# Varying a minibinder against a streptococcal methyltransferase-family protein

The target was a Streptococcus protein annotated as containing the DNA-binding domain of a methylated-DNA-[protein]-cysteine S-methyltransferase.

Target sequence: MTQSSFIAPEKYAEAIRQIPYGKVVTLADLRAYLGQDDSAPFFSGVATLIVAWSEGDDPMPYWRVLKSGGEVNAKYPGGLEAQRELLEAEGHRIIQKGKTKLRYYVKDYQEKSYLFDVKKNLM

Starting binder, 69 residues in three helices: MTKKEALKIKEQTEKEAEEYIKKNYKGGLRDWALRKLKDEKRLYEKLLKKVPGYTKEEAEYIDKELDNM

The site combined the target's N-terminal stretch around F6, a loop from D38 to F43, and a helix bearing V46, L49, I50 and W53, with further contacts at L27 and R31. All structures and binding effects here were computed rather than measured. Each step made one substitution in the best design so far.

## The target's N-terminal stretch

For the Y20I variant, predicted affinity declined. The binder's Y20, on helix 1, had lain across target F6, A8 and P9, whereas isoleucine reached only F6. Binder I9 and T13 also lost contacts with target Q3 and S5, respectively. A short, branched side chain probably could not cover the same surface as the ring.

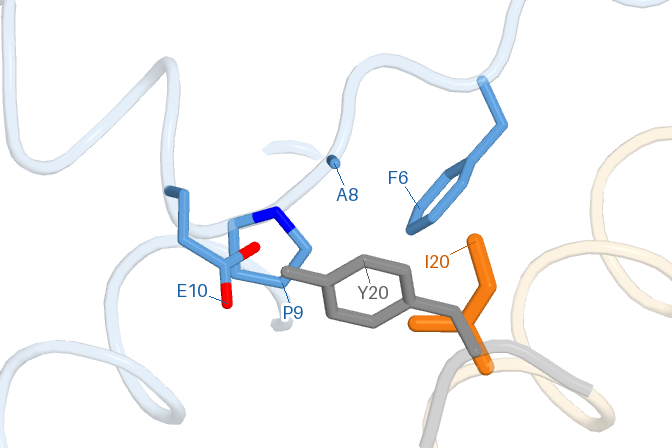
Y20I beside target F6, A8, P9 and E10, with the old side chain gray, the new one orange and target residues blue. The close-ups each come from a single predicted structure, whose polar contacts are dashed; the text counts only contacts that most of the models share.

With Y20R, the target was predicted to be held far more weakly. No reliable bound arrangement emerged, so there were no new contacts to read. A flexible, charged arginine was presumably a poor match for this largely nonpolar patch, and tyrosine stayed.

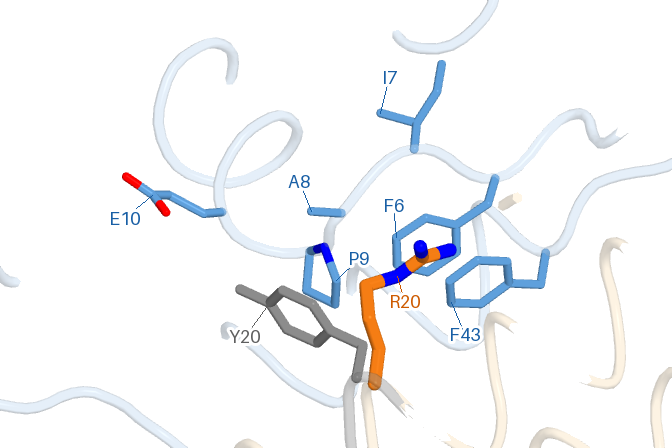
Y20R laid onto the earlier design's pose, near target F6, A8, P9 and E10.

## The target's central loop and its neighbors

Y54F left predicted binding about level with the start. Either ring at this binder loop position rested against target S39, suggesting that the hydroxyl added little. The substitution was not kept.

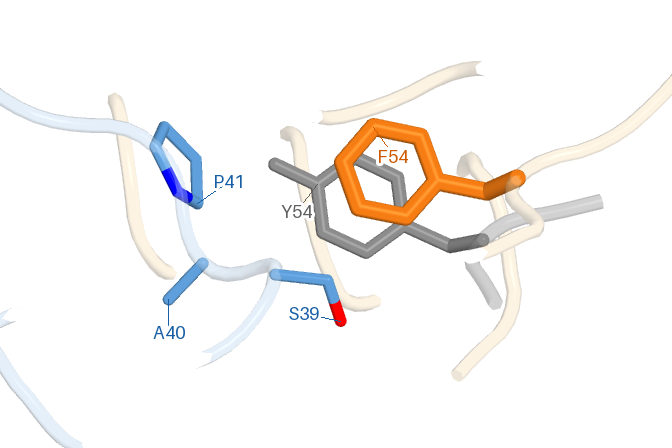
Y54F beside target S39, A40 and P41.

The prediction for L37K, on helix 2, was essentially flat. Lysine met target F43 as leucine had, plausibly through the hydrocarbon part of its side chain, while binder T13 lost its packing against target S5. Leucine was retained.

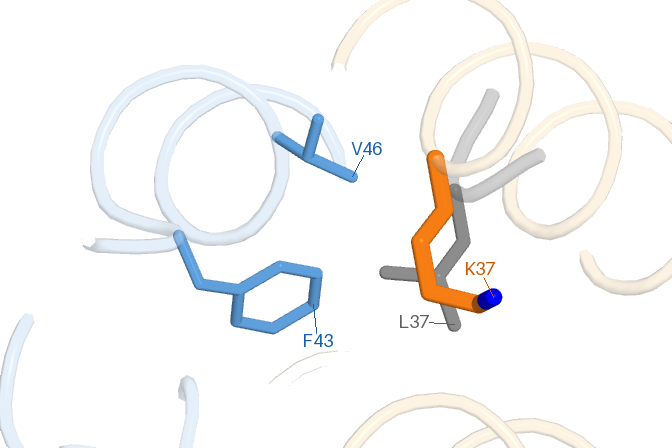
L37K with target F43 and V46.

With L37F, recognition of the target was expected to continue much as before. Phenylalanine also lay against target F43, and binder T13 lost the same packing. The ring found no additional partner, and L37 again stayed.

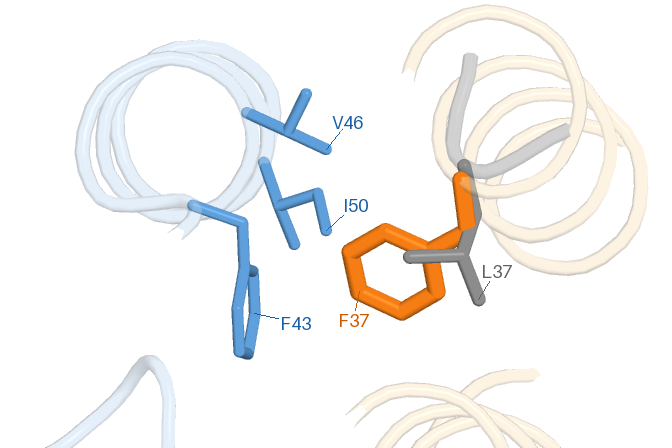
L37F near target F43, V46 and I50.

Putting D67V into helix 3 left the modelled grip about the same. Aspartate had touched target L27 and formed a salt bridge with target R31. Valine gave up the bridge but contacted both L27 and K67 of the target, and binder N68 gained a hydrogen bond to that lysine. The gains may have offset the loss; the substitution was not carried forward.

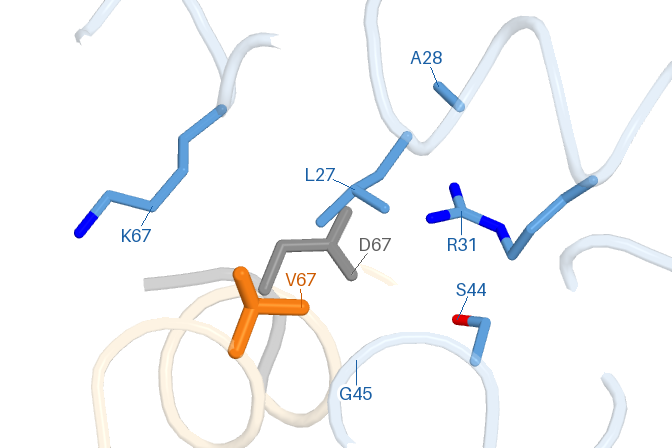
D67V among target L27, A28, R31 and K67.

For the E40Y variant, computed affinity held roughly steady. The glutamate on helix 2 had only grazed target F42, F43 and V46, while tyrosine settled against F42, G45 and V46. Binder T13 also reached target F42, and binder E60 no longer sat near the like-charged target D38. These seemingly helpful changes did not explain the flat result, and the start remained the best design so far.

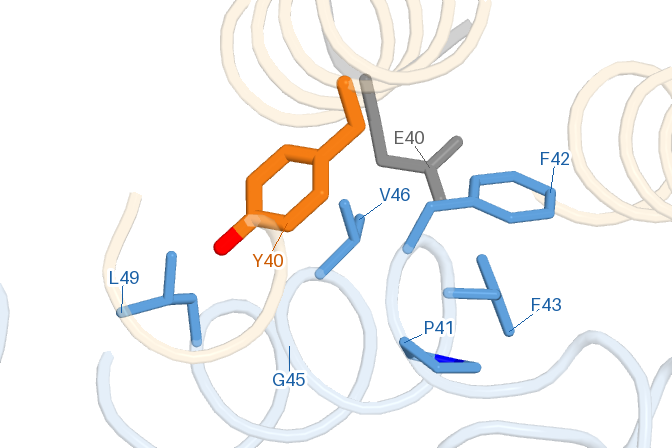
E40Y against target F42, F43, G45 and V46.

With D63A, the target was predicted to be held more tightly. The aspartate on helix 3 had made only glancing contact with target R31 and D38; alanine tucked against target P41. Binder T13 gained target F42, although binder I9 lost target Q3. A methyl group likely suited the proline ring better than a carboxylate, which is costly to strip of water. D63A was carried forward.

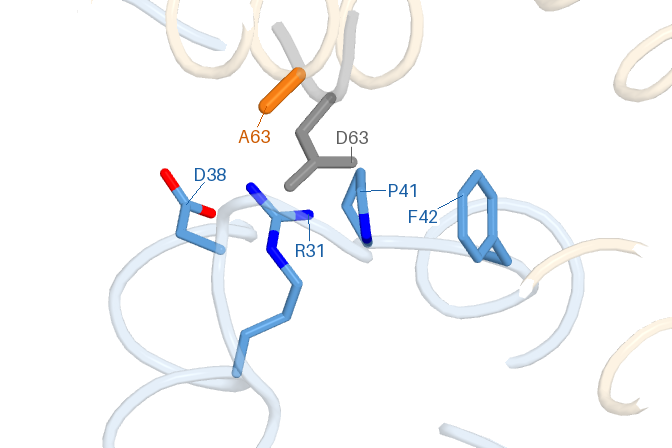
D63A with target R31, D38, P41 and F42.

## The target's hydrophobic helix

W32F improved predicted binding over the D63A design. On binder helix 2, tryptophan had touched target L49, I50 and W53. Phenylalanine kept L49 and W53, and binder K36 now reached target L49 as well. The smaller ring may have let the helices settle together more comfortably despite losing I50. W32F joined D63A in the best design so far.

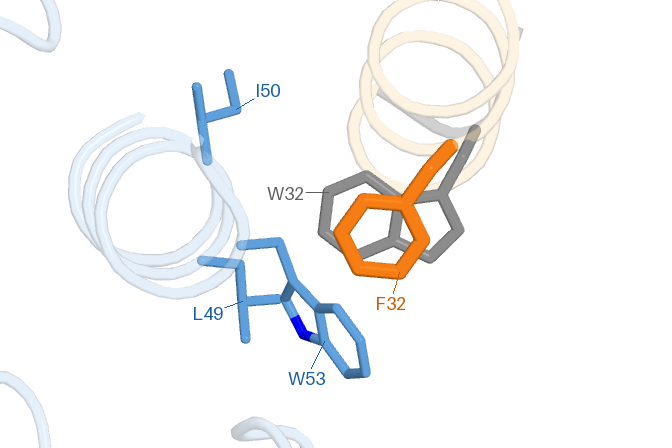
W32F against target L49, I50 and W53.

## Along binder helix 1

The call for K8W was that predicted binding went down. Lysine had merely brushed target Q3, while tryptophan lay against the target's M1. Binder T13 regained packing on target S5, but binder I9 lost target F42, and binder E40 lost a hydrogen bond to the backbone of target F43. The bulky ring may have bought a peripheral contact at the expense of central ones, and it was dropped.

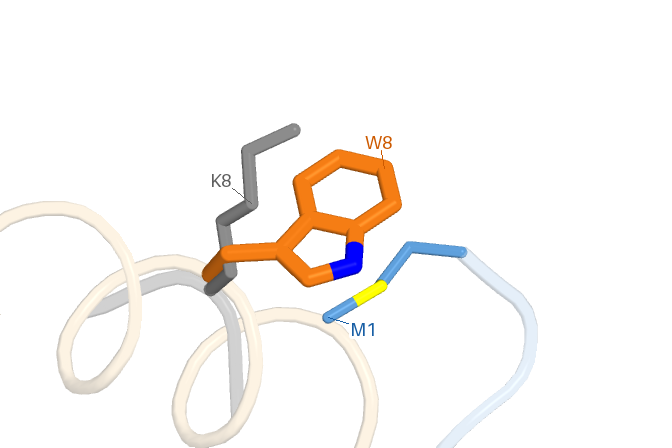
K8W beside the target's M1.

With T13I, modelled recognition was largely unaltered. Threonine had hydrogen-bonded to the side chain and backbone of target S5 and touched target F6 and F42. Isoleucine, lacking a hydroxyl, leaned on target S4 and P41 instead, while binder I9 and K10 switched from target F42 to P41. The repacking perhaps compensated for the lost bonds, but T13 stayed.

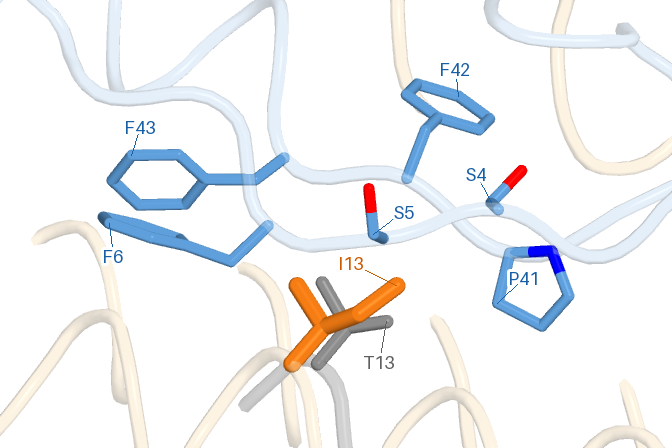
T13I among target S4, S5, F6, P41 and F42.

## The binder's acidic side chains

Introducing D67N loosened the predicted grip. Asparagine kept target L27 but replaced the salt bridge to target R31 with a hydrogen bond. Elsewhere, binder L29 gained target S54 and binder E40 lost target F42. Losing the charge could not be the whole explanation, since valine had been tolerated in the starting design. Asparagine may have lacked valine's compensating contacts with target K67, or the intervening substitutions may have mattered. Aspartate was retained.

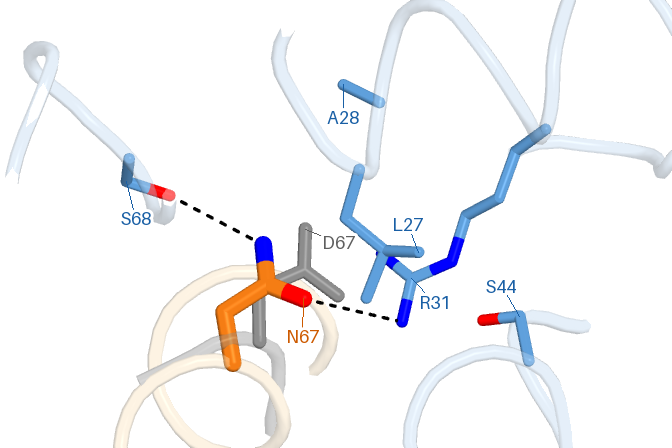
D67N near target L27, A28, R31 and S68.

For E40Y, now alongside D63A and W32F, predicted affinity again held about steady. Here glutamate had contacted target F42 and V46 and bonded to the backbone of target F43. Tyrosine touched target G45 and V46, while helix 1 gave up contacts with target F42 and gained others with P41. It looked like an even exchange and was not kept.

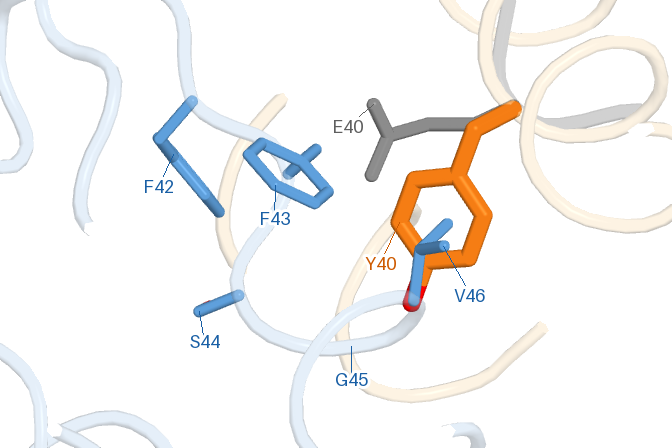
E40Y with target F42, F43, S44, G45 and V46.

With E16A, the target was expected to be held more weakly. Alanine on helix 1 still touched target F6 but could not make glutamate's hydrogen bond to target S4. No other contact changed, making that bond the likeliest explanation, and E16 stayed.

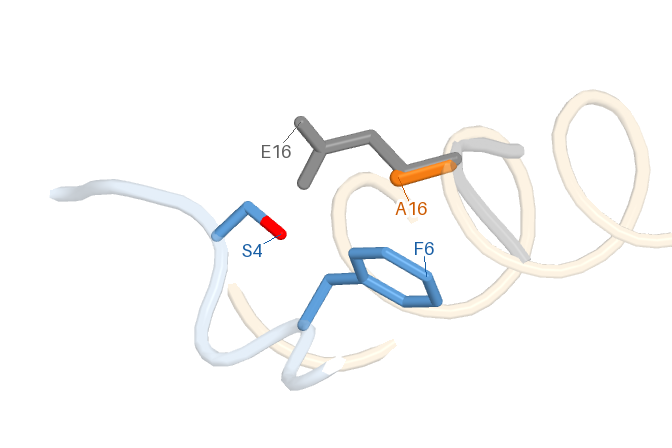
E16A beside target S4 and F6.

## Around the target's F42

K10V left computed binding about equal to the best design so far. Both side chains on helix 1 met target F42. That ring gained binder E14, L37 and K41 as neighbors but lost I9 and Y44, and binder I21 lost target F43. The rearrangement apparently balanced out, and lysine remained.

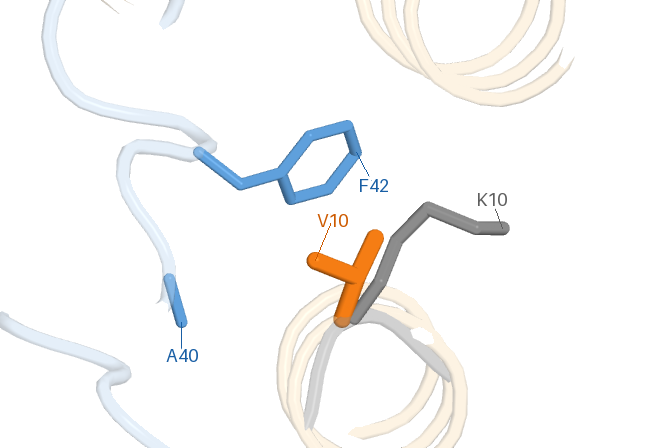
K10V near target A40 and F42.

The prediction for Y44F was that binding went up. Both rings on helix 2 rested on target F42, but with phenylalanine, binder L66 also reached F42 and binder M1 touched target S39. Removing the hydroxyl plausibly allowed a snugger, less polar enclosure around the target's ring. The substitution was kept.

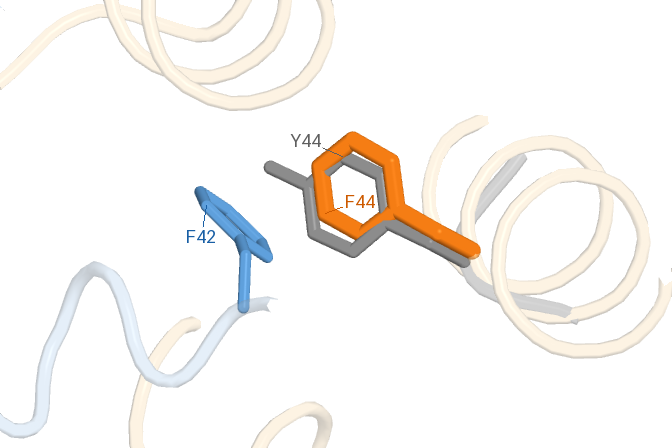
Y44F against target F42.

## The whole interface

The best design overall carried D63A, W32F and Y44F, and was predicted to bind far better than the start, with a confidently modelled interface.

Final sequence: MTKKEALKIKEQTEKEAEEYIKKNYKGGLRDFALRKLKDEKRLFEKLLKKVPGYTKEEAEYIAKELDNM

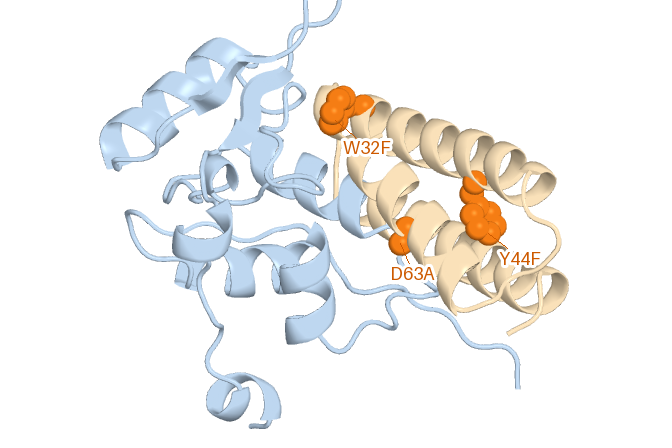
The final complex, with the target pale blue, the binder pale orange and the side chains changed by W32F, Y44F and D63A as orange spheres.

For this target, the predictions favored well-fitted nonpolar side chains at three binder positions: alanine at 63 against target P41, phenylalanine at 44 against target F42, and phenylalanine at 32 against target L49 and W53. They also favored keeping the binder's Y20 ring across target F6, A8 and P9, and its E16 hydrogen bond to target S4. At binder position 67, aspartate paired with target R31 fared better than asparagine, though valine was tolerated in the starting design.

Binder positions 10, 13, 37, 40 and 54 accepted the alternatives tried without predicted gain. The predictions argued against isoleucine and especially arginine at 20, alanine at 16, and a bulky tryptophan at the peripheral position 8.